# Designing a minibinder against the tRNA-binding domain of Chlorobium limicola methionine--tRNA ligase

Target, tRNA-binding domain: DFLKVDLRVATVLGAEKVKKAGKLLKLQLKVGTEARQVLAGIAQFYSPEEMVGKQVVLVANLAERTIRGEISQGMILAVEGADGRLCVVEPVGDEINGQQIQ

Starting minibinder, 76 residues: MTLKELMRAFLRHVDAGDYEAADRVSNAFYVEAARVPVSKRMAKAHVWYVSAVKTPEDYTPEERRAAKREYQEVAR

The two are predicted to dock like this:
């Protein structure tokens, strides 16, 4: 068997730009009752404010990394659209925070 | 500490110029925000003011004052 990727629904509690890294947003995520910080290369397409409250898909079982002096505790899923912009994958549903994607 | 108490502590540390302490309180705010209900207004107020403090060059003086006023109101 190979290792299983742990995908979870998370809710964005907050976001901010990373100084001198113009493509990165630092996201504060809620996963169940746990807070996670994740860096995502979506700043060209998403403002911090518009991220607040979004549901996203978190890869929850990645090793912690340091990127541009900031800790990243996972990654969120995004797809490149036909026009070349990144689009965050947004699960649809009520009360699904923390649920594992199967 | 409650979310409002953490927001008030953040204000105190920023006013005192203690940005390391302000950062620690902002992190504590998010830890607590994962555990209790947070209104969208409060979450957005925190994001806006923290951004105005950390990247003030992205805002006019009027915008920075407005962000602070909203933050103070929500933390009341």
């Amino acid at each position: 068997d190979f290792l299983k990727v742990d995908l979870r629904v998370a809710t964005v509690l907050g976001a901010e730009k990373v100084k001198k890294a113009g493509k990165l947003l630092k996201l504060q995520l809620k996963v169940g009752t746990e807070a996670r910080q994740v860096l995502a290369g979506i700043a060209q397409f998403y403002s911090p404010e518009e991220m607040v409250g979004k549901q996203v898909v978190l890869v929850a079982n990645l090793a912690e990394r340091t990127i541009r002096g900031e800790i990243s505790q996972g990654m969120i899923l995004a797809v490149e659209g036909a026009d070349g912009r990144l689009c965050v994958v947004e699960p649809v549903g009520d009360e699904i925070n923390g649920q594992q994607i199967q | 500490m409650t979310l409002k108490e953490l927001m008030r502590a953040f204000l105190r540390h920023v006013d005192a110029g203690d940005y390391e302490a302000a950062d620690r309180v902002s992190n504590a705010f998010y830890v607590e925000a994962a555990r209790v209900p947070v209104s969208k207004r409060m979450a957005k107020a925190h994001v806006w003011y923290v951004s105005a403090v950390k990247t003030p060059e992205d805002y006019t003086p009027e915008e920075r004052r407005a962000a602070k006023r909203e933050y103070q109101e929500v933390a009341r």

All the structures and binding outcomes below were computed by a structure prediction model, and no assay has tested any of them.

## Helix 2 at target L13

Round 1 made two replacements in the starting design, Y30T/D58N. The pair is expected to be a far weaker binder, so the parent stayed as it was. In the parent, binder Y30 lay on helix 2 against target L13, G14 and Q28, while D58, in a loop, only grazed target K17. With both changed, the model no longer placed either residue reliably. Threonine is much smaller than tyrosine and has no aromatic ring, which probably left that patch poorly covered, but D58N also removed a negative charge near a lysine, and the round can't separate the two.

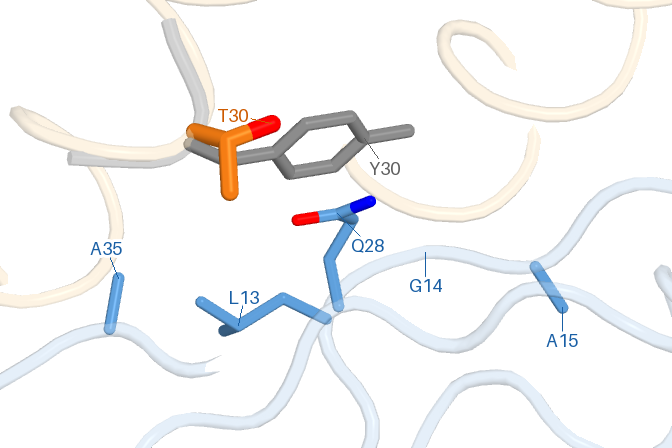
Close-up of Y30T, with the old side chain in gray, the new one in orange and target residues L13, G14, A15, Q28 and A35 in blue. These views use one predicted model apiece and draw its polar contacts as dashes; the description keeps to bonds found in a majority of the models.

Round 2 stayed on helix 2 with V31E/A33L. This version is predicted to bind more strongly than the parent, and both replacements were carried forward. Residue 31 sat at the edge, in slight contact with target A35 before and after. Residue 33 touched target L13 both as alanine and as leucine, but leucine offers a larger greasy surface to that leucine, a plausible source of the gain. Nearby, binder V36 gained a backbone hydrogen bond to target K30, and V38 now rested against target L13 and K30.

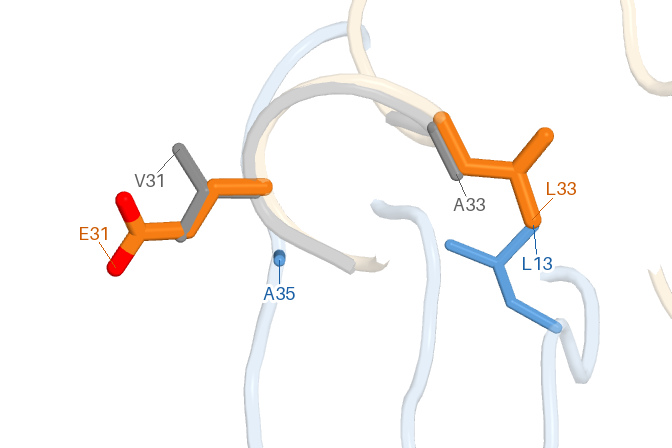
Close-up of A33L and V31E, with target residues L13 and A35.

## Helix 3 at target E49

Round 3 tested W48R alone. It is expected to be a stronger binder than the parent, so R48 joined E31 and L33 in the new parent. The old tryptophan made only a glancing contact with target E49. The arginine sat firmly against that residue and formed a salt bridge with it. The likely reason is simple charge pairing: a positive side chain suits a glutamate better than a neutral aromatic one does.

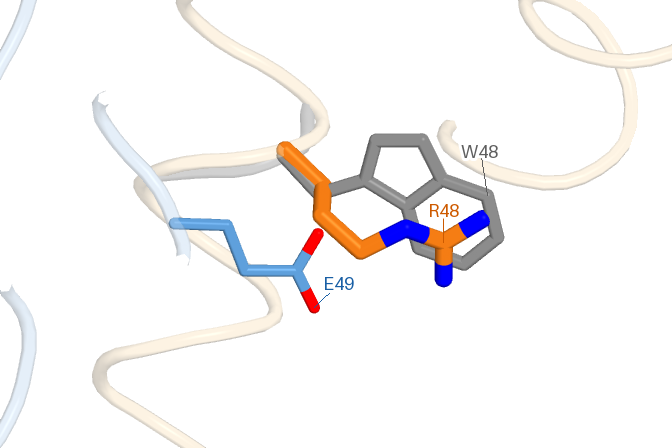
Close-up of W48R, with target residue E49.

## Helix 2 beside target K30

Round 4 replaced a small helix 2 residue, A34M. The prediction is a far weaker binder, and the parent was kept. A34 had nestled against target K30, E34 and A35, with a backbone hydrogen bond to K30. M34 reached target L13 and still touched K30 and A35, but the hydrogen bond and the E34 contact were gone. Elsewhere, V38 lost K30 and R48 lost its salt bridge with E49. Methionine is much bulkier than alanine, so it may have disturbed a close fit.

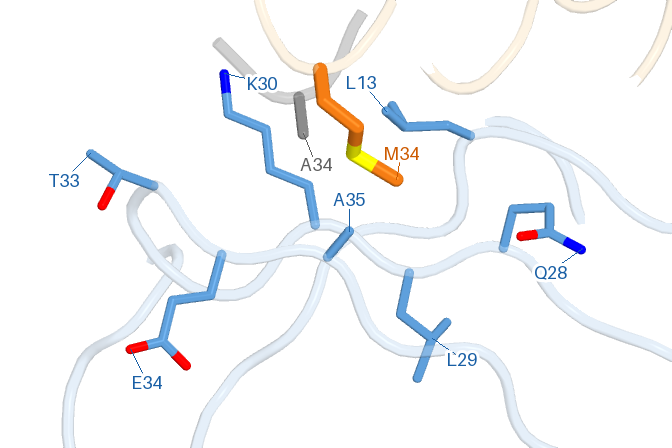
Close-up of A34M, with target residues L13, Q28, L29, K30, T33, E34 and A35.

Round 5 paired R35N on helix 2 with S51M on helix 3. Together they are expected to make a far weaker binder, and neither was kept. Residue 35 brushed target K30 and T33 with either side chain. M51 actually gained contact, settling against target P48 and E49 where S51 had only skimmed P48. Meanwhile A34 lost target E34 and V38 lost K30. Those losses fit the direction of the result, but the contacts don't show which replacement caused them.

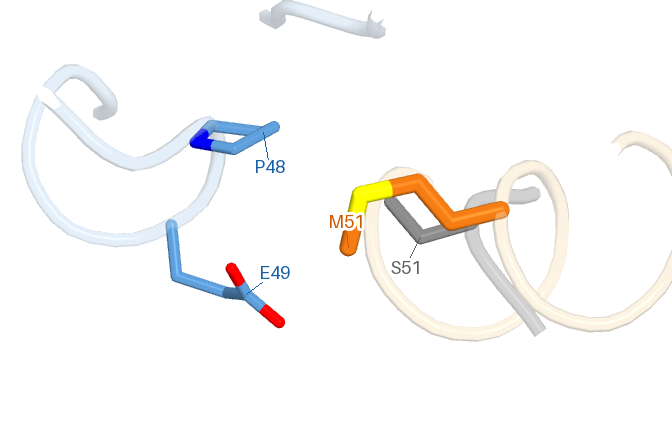
Close-up of S51M, with target residues P48 and E49.

Round 6 combined E31K/A34V. The computed outcome was a weaker binder, though not a drastic drop, and the parent held. K31 lost the light touch on target A35. V34 kept the backbone hydrogen bond to K30 and all of alanine's neighbors, and added target T33. Even so, V38 came away from L13 and K30, and R48 from E49. The extra bulk at 34 may have cost more around it than it gained locally, but the charge reversal at 31 changed at the same time.

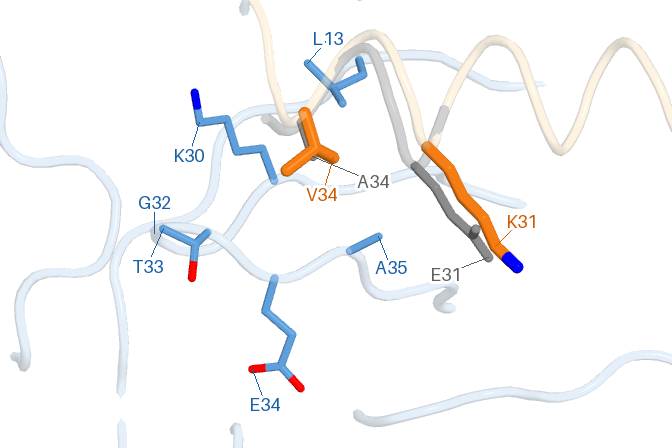
Close-up of A34V and E31K, with target residues L13, K30, G32, T33, E34 and A35.

Round 7 took position 31 by itself, with E31L. It is expected to bind about as well as the parent, which was retained. Glutamate and leucine both made the same marginal contact with target A35, so charge at this spot probably matters little. That also makes A33L the likelier source of the gain in round 2, although valine at 31 was never compared directly beside L33.

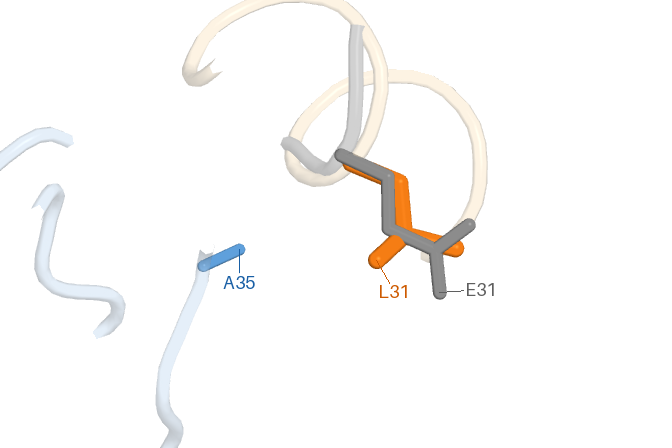
Close-up of E31L, with target residue A35.

Round 8 joined E31I with A34Q. This pair is predicted to be a far weaker binder, and the parent stayed. I31 lost its slight contact with target A35. Q34 kept the backbone hydrogen bond to K30 and still lay against that lysine, but no longer met target E34 or A35. V38 also lost K30, and R48 its salt bridge with E49. Since a greasy leucine had been tolerated at 31, suspicion falls on the larger, polar side chain at 34, though isoleucine was not tried alone.

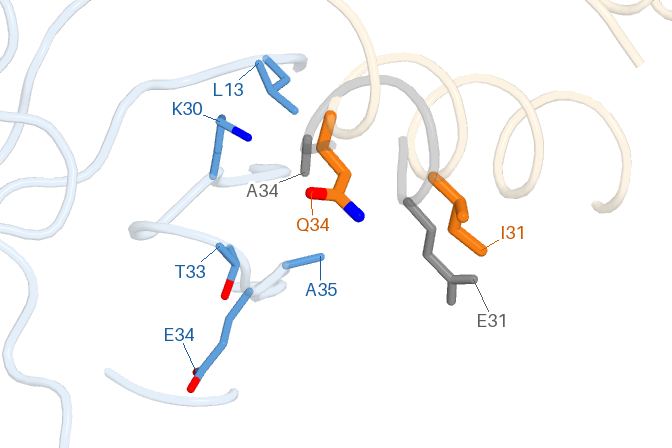
Close-up of A34Q and E31I, with target residues L13, K30, T33, E34 and A35.

## Helix 3 from target E49 to K17

Round 9 returned to position 48 with R48N. No real change in binding is expected, so the arginine stayed. N48 still rested against target E49 and replaced the salt bridge with a hydrogen bond. It seems that a polar partner for this glutamate can be enough, even without a full positive charge.

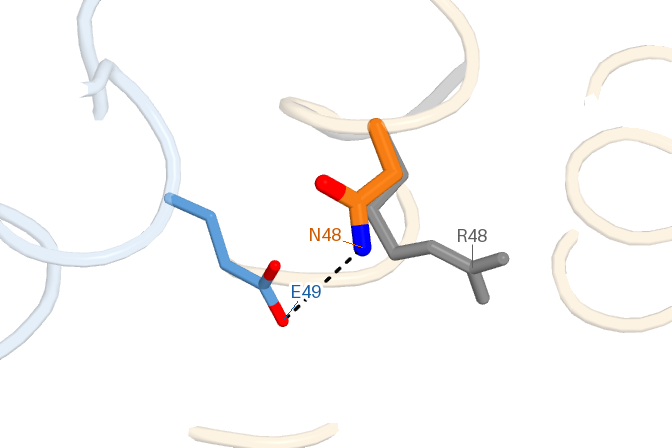
Close-up of R48N, with target residue E49.

Round 10 changed S51N alone. It too is predicted to bind about as well as the parent, and was not carried forward. The contacts looked richer: the N51 side chain hydrogen-bonded to the backbone of target A15 and K17 and lay against E16 and P48, where serine had only skimmed P48. V47 also picked up target E49. Nothing in these contacts explains why the additions brought no predicted gain.

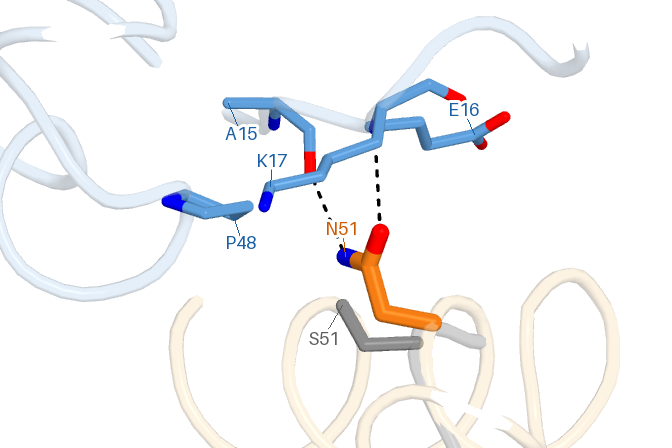
Close-up of S51N, with target residues A15, E16, K17 and P48.

Round 11 tried R48Y/E57D. The pair is expected to be a weaker binder, and the parent remained. Y48 kept only a faint contact with target E49 and lost the salt bridge, while V47 gained some contact with E49. In the loop, D57 lost the light touch that E57 had on target K19. Tyrosine has no positive charge to offer E49, which may account for the drop, but E57D was not isolated.

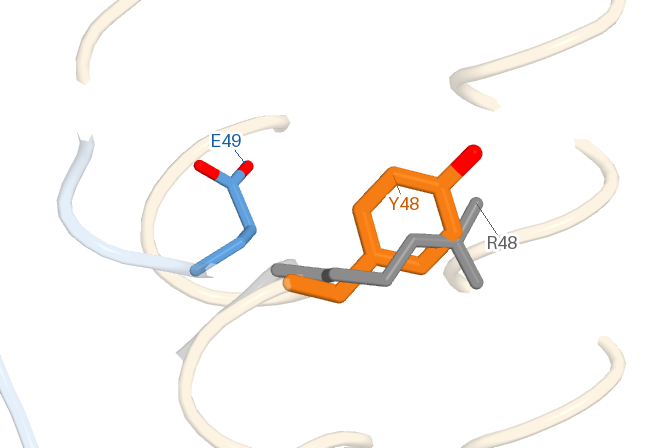
Close-up of R48Y, with target residue E49.

## Position 34 with its partners

Round 12 paired A34D with the same loop replacement, E57D. A far weaker binder is predicted, and the parent was unchanged. Neither new residue could be placed with confidence, so there are no new contacts to read. A charged side chain is probably costly where a small alanine had been tucked against the target. E57D may have contributed as well.

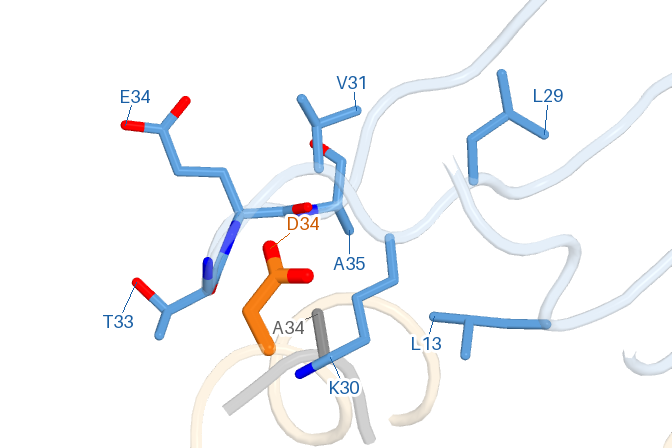
Close-up of A34D, laid onto the earlier design's pose, with target residues L13, L29, K30, V31, T33, E34 and A35.

Round 13 combined A34P/V50A. These are expected to give a far weaker binder, and both were dropped. P34 still touched target K30, E34 and A35, and added L13, but the backbone hydrogen bond to K30 disappeared. V38 lost L13 and K30. On helix 3, V50 had rested on target E16, and the smaller A50 had no lasting contact. Proline generally fits poorly within a helix, a likely part of the problem, though V50A can't be excluded.

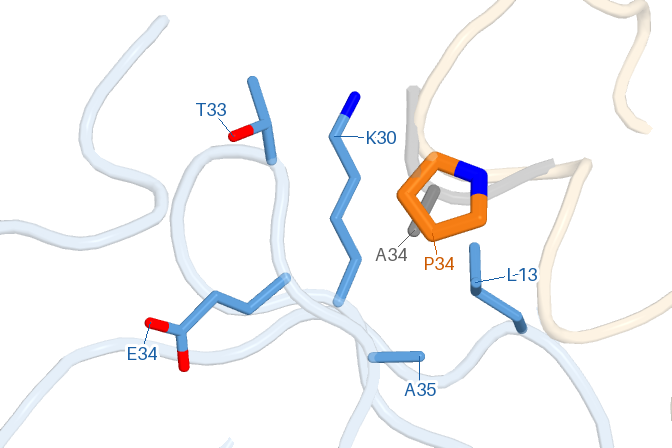
Close-up of A34P, with target residues L13, K30, T33, E34 and A35.

## Helix 3 near target V52

Round 14 replaced a lysine at the rim, K40Q. Predicted binding was about level with the parent, which was kept. K40 had only brushed target G53, and Q40 brushed G53 and V52. With so little contact either way, the lysine's charge probably counts for little here.

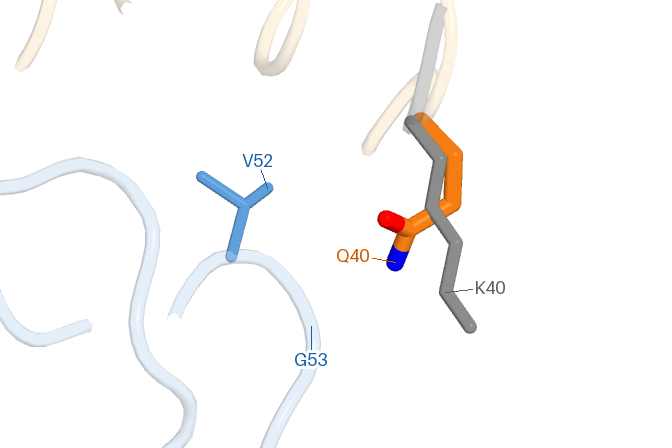
Close-up of K40Q, with target residues V52 and G53.

Round 15 changed A43D alone. It is expected to be a far weaker binder, and A43 was retained. The alanine had made light contact with target L13 and V52, while the aspartate could not be placed reliably. A negative charge beside two greasy side chains is a poor match, which is the likely reason.

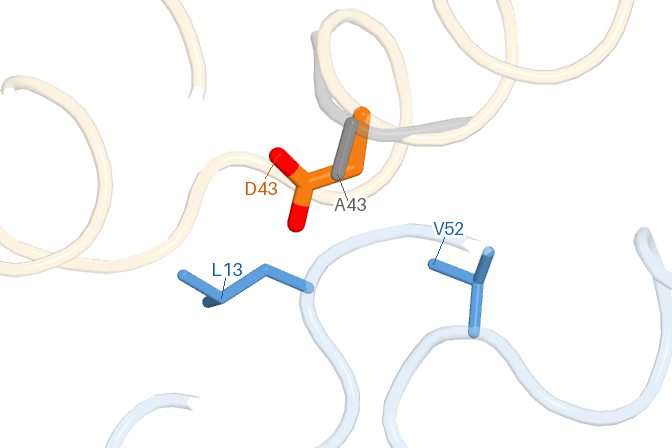
Close-up of A43D, with target residues L13 and V52.

## Binder positions 33 and 58

Round 16 made L33M/D58Q. The model expects a far weaker binder, so the parent stood. M33 still met target L13, as L33 had. D58 had by now formed a salt bridge with target K17, whereas the neutral Q58 could only lie against it. A34 lost its packing with K30, and V38 lost both L13 and K30. Loss of the charge pair may be part of the cause, but the two replacements were not separated.

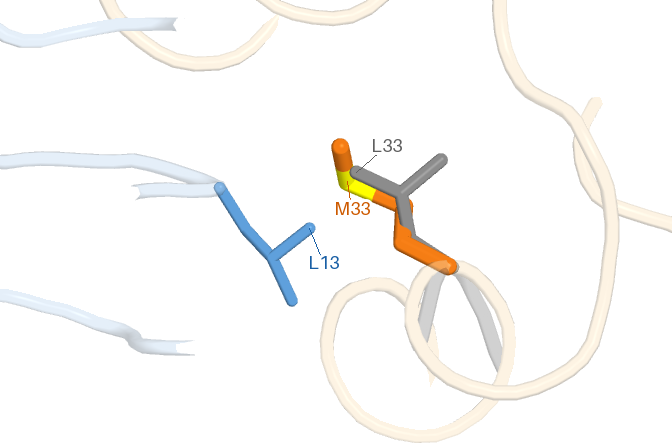
Close-up of L33M, with target residue L13.

## The complete interface

The overall best was the design from round 3, which carries V31E/A33L/W48R. It is expected to be a far stronger binder than the starting design.

Final design: MTLKELMRAFLRHVDAGDYEAADRVSNAFYEELARVPVSKRMAKAHVRYVSAVKTPEDYTPEERRAAKREYQEVAR

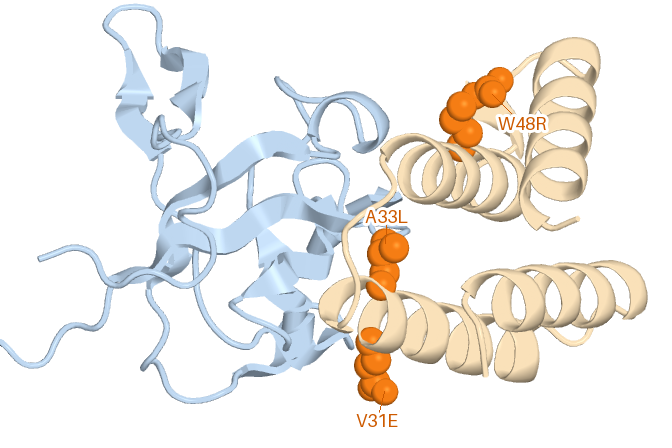
The whole final complex, with the target in pale blue, the binder in pale orange and the side chains that differ from the start as orange spheres.

## What this target wants from a binder

The predictions favor a greasy, well-filled helix 2 surface over target L13. Y30 and L33 supply it, with V38 alongside. Threonine at 30 and methionine at 33 appeared only in failed pairs, so the case against each is suggestive.

Position 34 favors alanine, close to target K30, E34 and A35. Methionine, valine, glutamine, aspartate and proline all came with weaker predicted binding, though only methionine was tested alone. Keeping the backbone hydrogen bond to K30 was not enough to rescue valine or glutamine.

On helix 3, position 48 should offer target E49 a polar partner. Arginine and asparagine were predicted to be equivalent, and arginine clearly better than tryptophan. Tyrosine also fared worse, but in a pair. Position 43 should avoid a negative charge beside L13 and V52.

Acidic D58 suits target K17, and both neutral replacements occurred in failing pairs, so keeping it is prudent rather than proven. K54 forms a salt bridge with target E16 but was never varied.

Some positions look forgiving: leucine at 31, glutamine at 40 and asparagine at 51 each left predicted binding about level. S51N is also a caution that extra contacts need not mean stronger predicted binding.